The target is a YjbQ family protein from the bacterial candidate phyla: MTTTMPITLELQTQSAKEVVDITARVEALIGGASGGSCHLFLRQTTAGLMVVTNETGVPEDIMDILQTLTPPIAFRHDSRAHVAAHFLSALVGPSVHVPVRDGKLALGEFQRIVLMEFEGPRRREVEMRLLADA

The starting binder is a 120-residue nanobody: QLQLVESGGGLVQPGGSLRLSCEASGFTLSDDGVAWYRQAPGKQRELVAFISLSGSTYYADSVKGRFTISRDNAKNTVYLQMNSLRPEDTAIYYCAKLPVISRGPLEPYWGKGTPVTVSS

Predicted starting complex, target first:
């Protein structure tokens, strides 16, 4: 198994809450590798990475559902919205791992890799590493 | 109309050099990541070099140390300097715009390609 140098994917989100499909962007940077796994890690704590369906409107419905999960508790931090963004980032997580086959992400027919923006607009950095098969 | 036009390809002897250009019209390349790909006959298109929005660069292992990607924002152009060329570098070379701004799907936009032949 051979690890390539990391590539930083730089993204600029445009809205406070946003679902950004990064699948094609990641796949373009696979670089024709025949096999292995693609590891993505988001370096910020107010957004997350997920694999979700690409059915029209459903990724946005998922964002809306996530926004309803803010717990009715007292926060120590003076901004409830900022803490909620950190909570959702922690809940969703910063990473995805996707198999690579024949120069492509080995995703199911309806699977897309999305960045979930919880506190935009912001520059977001996703570290990409390809662990290629020996 | 949005266009990416590659140029600078051609026939060159092994050990020679070529400089490929990728010029954008109708949009600004400085707002995006840009990559060079190549496709040899019967093979899949493969990543050769990438330059990020911030100017960070990445190279395929097969070209590292021989190829250099660079950007000239004043000319809205990205270059691929190819030195110490080998017959294995023979391919059609493509540039691609890799959007970084989330305004709809982040789909690459591909140029038409410029052929490079390294003849022994």

The site comprises a target strand running from I7 to T13, the loop after it, and a helix bearing A24, R25, A28 and L29. The binder's CDR2 meets the strand, CDR3 reaches both strand and helix, and framework residues Y37 and L47 rest against the helix end. Numbering is sequential along each chain and follows no antibody scheme. All structures and outcomes here come from computation, with no affinity measured.

The first candidate, Y58L+L98I, is predicted to diminish affinity greatly. In CDR2, Y58 lies against target P6 and I7 and hydrogen-bonds to the T8 backbone, whereas leucine keeps only the I7 contact. In CDR3, L98 packs against target R25, but isoleucine here merely grazes L9 and A28. This pair alone cannot show which swap is responsible, and the start remains the running best.

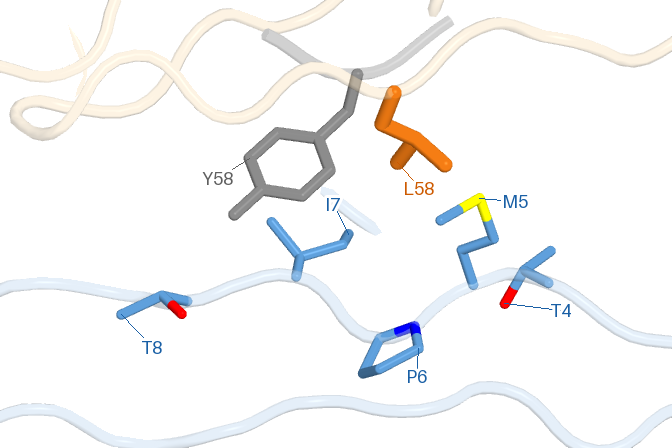
Y58L beside target P6, I7 and T8, with the old side chain gray, the new one orange and target residues blue. Here and below, any dashes link polar atoms that lie close in one sampled model; a bond that most other predictions lack is treated as absent in the text.

The L98I variant, set against the running best, is a far stronger predicted binder and is carried forward. Both side chains pack against target R25, but the backbones of binder I101 and R103 gain hydrogen bonds to target R25 and Q14, respectively. The β-branched isoleucine may settle CDR3 into a better-fitting shape. The result also implicates Y58L in the preceding loss.

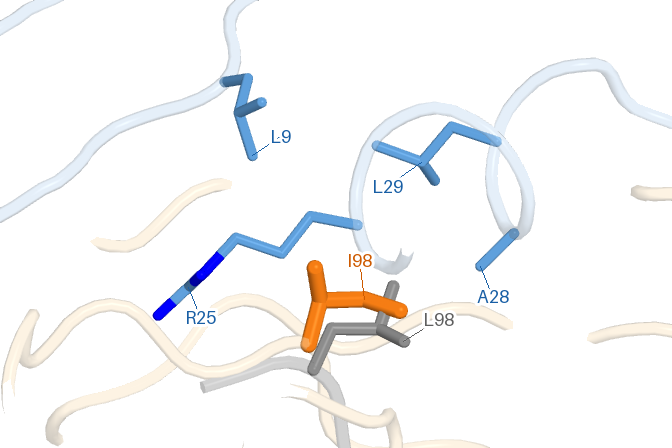
L98I among target L9, R25, A28 and L29.

S52N is expected to make the binder neither tighter nor looser, and is not kept. The CDR2 serine only brushes target T8 and E10, while the longer asparagine hydrogen-bonds to the T8 backbone and rests against E10. Binder L47 loses contact with target G31, perhaps offsetting these gains.

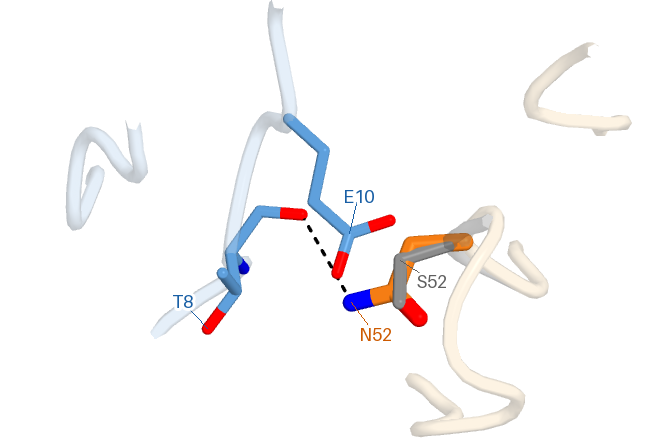
S52N beside target T8 and E10.

With S102R, the binder is predicted to hold the target far less tightly. This CDR3 serine pairs its backbone with target Q12, hydrogen-bonds to E18 and the backbones of Q12 and Q14, and sits against V20. The variant cannot be placed reliably, so its contacts are unknown, but arginine is probably too large for this polar niche.

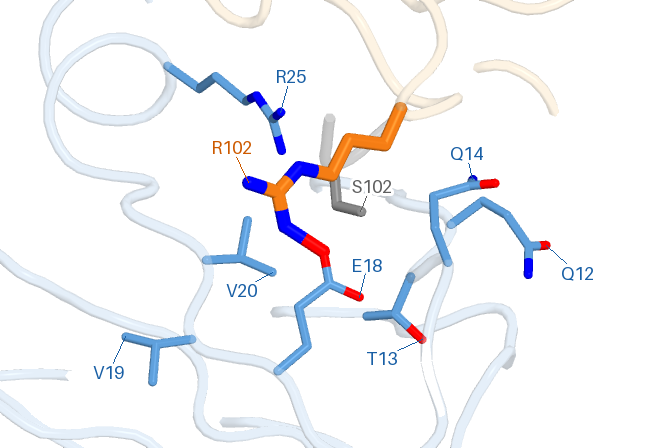
S102R with target Q12, Q14, E18 and V20.

The P105M variant's computed affinity decreases. Proline at this CDR3 position only skims target R25, and methionine finds no lasting contact, while neighbouring L106 loses its packing against target D21. Proline restricts the backbone, so its contribution may lie in shaping the loop.

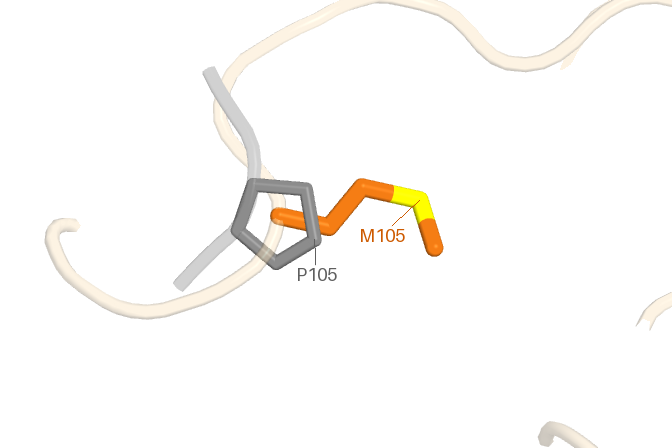
P105M, with no target residue near enough to be drawn.

S52K+I101Y diminishes predicted affinity. Lysine lies along target T8 and E10, which serine hardly reaches, and tyrosine preserves isoleucine's contacts with target Q12, Q14 and R25. However, binder V100 loses its packing against target E10, as does binder L47 against target G31. The added bulk may disturb the fit, though neither swap can be singled out.

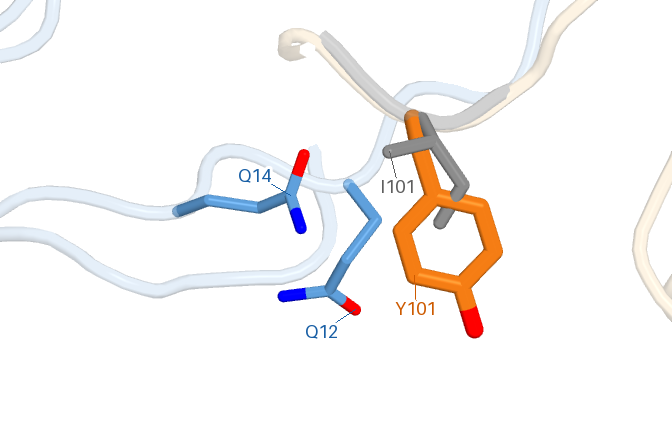
I101Y beside target Q12 and Q14.

The S102R+E107P variant is modelled as a far weaker binder than the running best. Arginine trades serine's hydrogen-bond network for glancing contact with target Q12, Q14 and R25, and proline gives up glutamate's faint contact with target A24. Since S102R alone produces a large loss, little can be inferred about E107P.

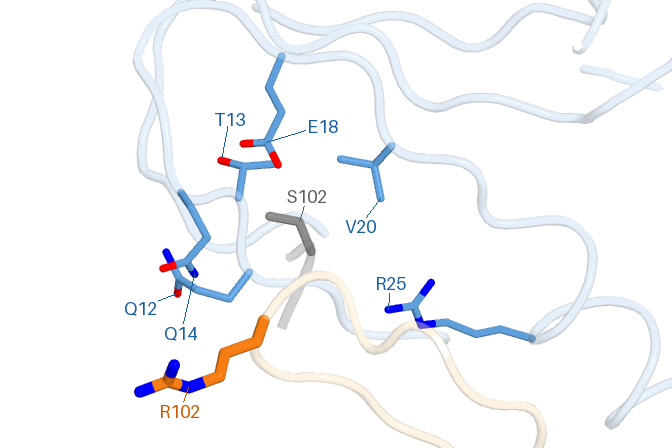
S102R near target Q12, Q14, E18 and R25.

With V100E, the binder is expected to bind much less tightly. The CDR3 valine packs along target E10, L11 and Q12. Glutamate retains the backbone pairing with Q12 but brings a negative charge close to E10, and binder L53 loses its backbone hydrogen bond to that same residue. Repulsion between the carboxylates is a plausible cause.

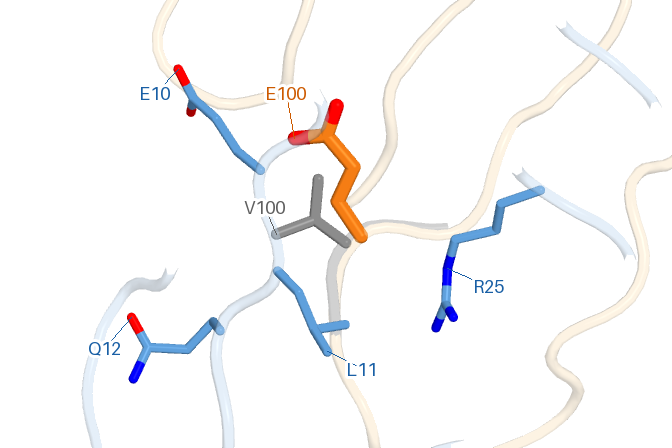
V100E against target E10, L11, Q12 and R25.

The Y58P variant's predicted affinity is maintained, and the swap is not adopted. In the running best, tyrosine contacts target M5 and I7, whereas proline contacts only I7. The aromatic ring thus seems dispensable. Leucine also keeps the I7 contact, so the contacts at this position do not explain why the Y58L candidate fares so differently.

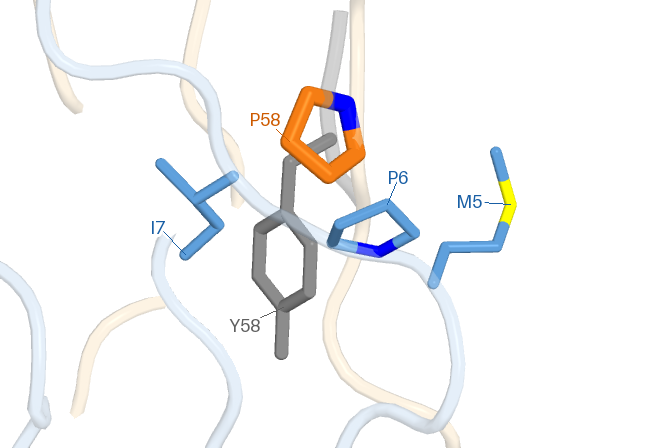
Y58P beside target M5, P6 and I7.

I101G+R103S seems to leave computed affinity intact, and the running best stands. Glycine gives up packing against target Q12 and Q14 but keeps the backbone hydrogen bond to R25. Serine replaces arginine's contacts with target Q14 and S15 with a side-chain hydrogen bond to Q14. Neither large side chain flanking binder S102 appears essential, at least in this combination.

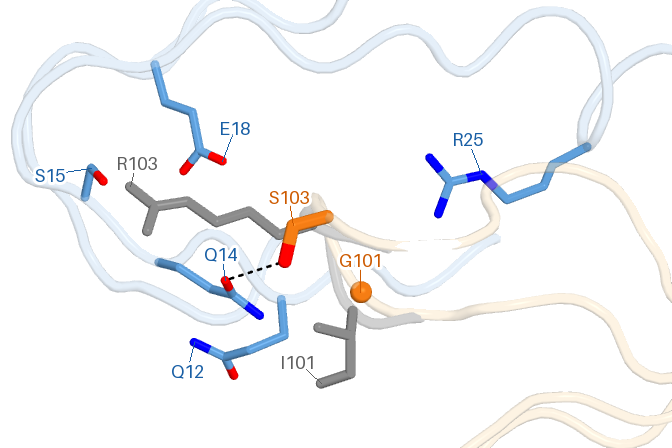
I101G+R103S with target Q12, Q14, S15 and R25.

The E107Y variant, compared with the running best, is a weaker predicted binder. Tyrosine at this CDR3 position packs against target A24, which glutamate scarcely reaches. The added contact brings no net benefit, and the contacts leave the loss unexplained.

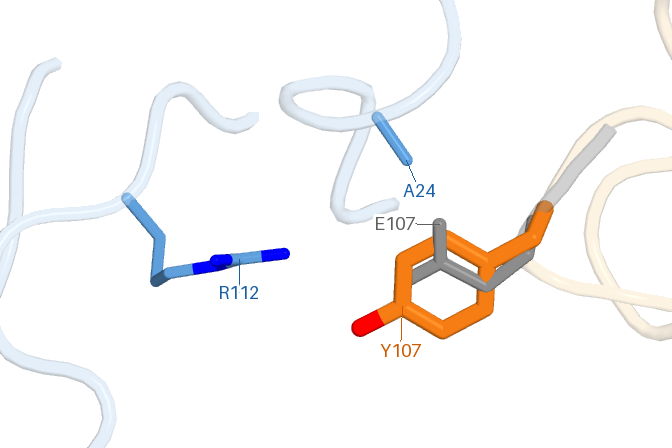
E107Y near target A24 and R112.

P99W+P108I is expected to make the binder far looser. P99 packs against target R25 and hydrogen-bonds to it through the backbone, while P108 rests on target A24. No dependable binding arrangement emerges for the variant. Removing both prolines may relax CDR3, or tryptophan may crowd the helix, but the effects cannot be separated.

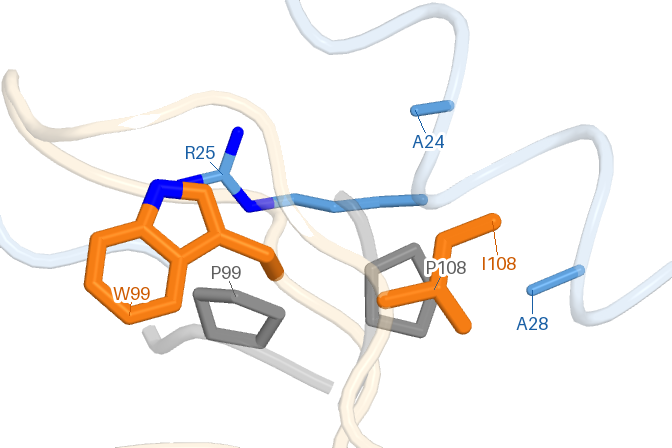
P99W+P108I laid onto the earlier design's pose, with target A24, R25 and A28.

With P99E, the modelled binder holds the target less tightly. The backbone hydrogen bond to target R25 survives, but proline's packing against it disappears, and glutamate forms no salt bridge despite the complementary charge. The ring's shape or rigidity apparently matters more here than charge.

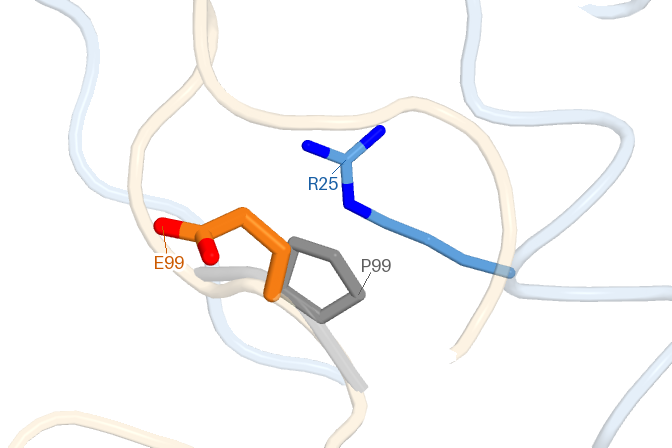
P99E beside target R25.

The S54R variant's predicted affinity falls sharply. The CDR2 serine hydrogen-bonds to target E10 through both backbone and side chain. Arginine keeps the backbone bond but otherwise only lies against E10, with no salt bridge. A short hydroxyl seems better placed to meet this carboxylate than a long, positively charged side chain.

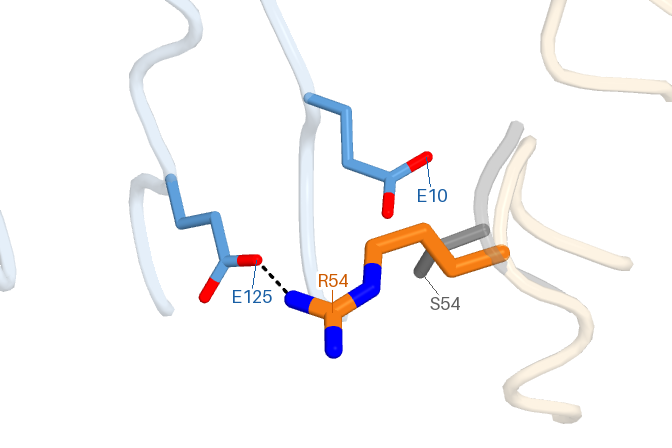
S54R with target E10 and E125.

S102D is computed to diminish affinity greatly. Aspartate keeps the packing against target V20 and gains a salt bridge with R25, yet forfeits serine's hydrogen bonds to Q12, Q14 and E18. Both neighbouring binder residues also lose backbone bonds to the target. With either charge disfavored, the position probably needs a small, neutral hydrogen-bond donor.

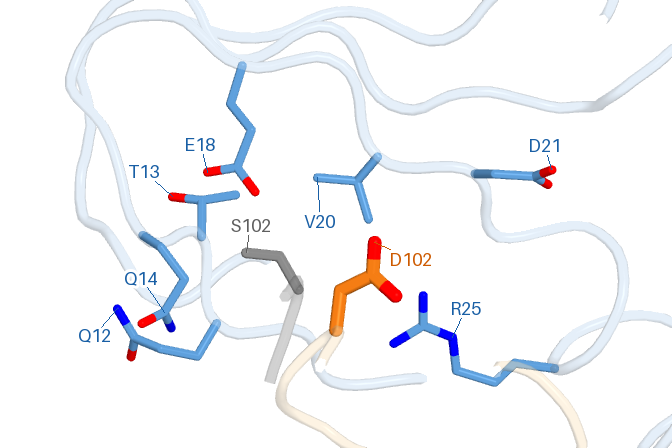
S102D among target Q12, Q14, E18, V20 and R25.

The I101Q+L106G variant, set against the running best, is a stronger predicted binder, and both swaps are carried forward. Glutamine keeps isoleucine's contacts with target Q12 and R25, and hydrogen-bonds to Q14 where isoleucine only packs. Glycine exchanges leucine's packing against target D21 for light contact with A24 and R25. Binder S102 also gains hydrogen bonds to target Q14. An amide may suit this polar surface, and glycine may let the loop settle, but neither swap is tested alone.

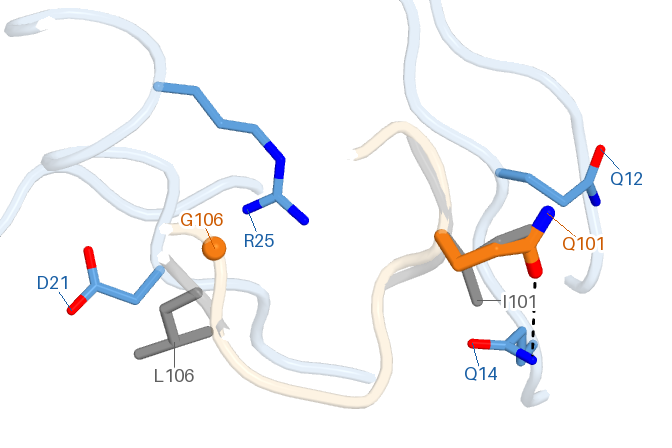
I101Q+L106G with target Q12, Q14, D21 and R25.

The best design overall, L98I+I101Q+L106G, has a confidently modelled interface and is predicted to bind far better than the start: QLQLVESGGGLVQPGGSLRLSCEASGFTLSDDGVAWYRQAPGKQRELVAFISLSGSTYYADSVKGRFTISRDNAKNTVYLQMNSLRPEDTAIYYCAKIPVQSRGPGEPYWGKGTPVTVSS

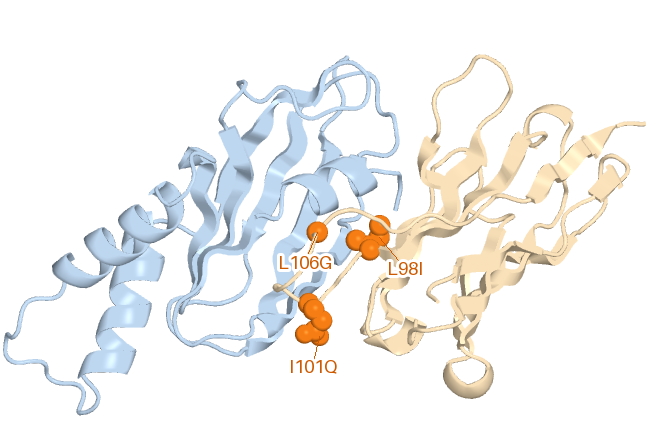
The whole final complex, with the target pale blue, the binder pale orange and the side chains that differ from the start as orange spheres.

The predictions favor a binder that follows the target strand with compact, well-placed side chains. Serine at binder position 102 anchors a polar network with target Q12, Q14 and E18, valine at 100 packs along the strand, and serine at 54 engages target E10. Against target R25, the preferred residues are isoleucine at 98 and proline at 99, with proline at 105 probably supporting the loop. Binder L47 and F50 cover the hydrophobic patch at target I7 and L29, although neither is varied.

There is more latitude at binder positions 52, 101 and 103, and glutamine at 101 is favored together with glycine at 106. Position 58 accepts tyrosine or proline, but apparently not leucine. The predictions argue against arginine or aspartate at 102, an acid at 100, arginine at 54, tyrosine at 107, and replacing the prolines at 99 and 105. On this surface, they reward preserving the existing hydrogen bonds more than adding bulk or an opposite charge.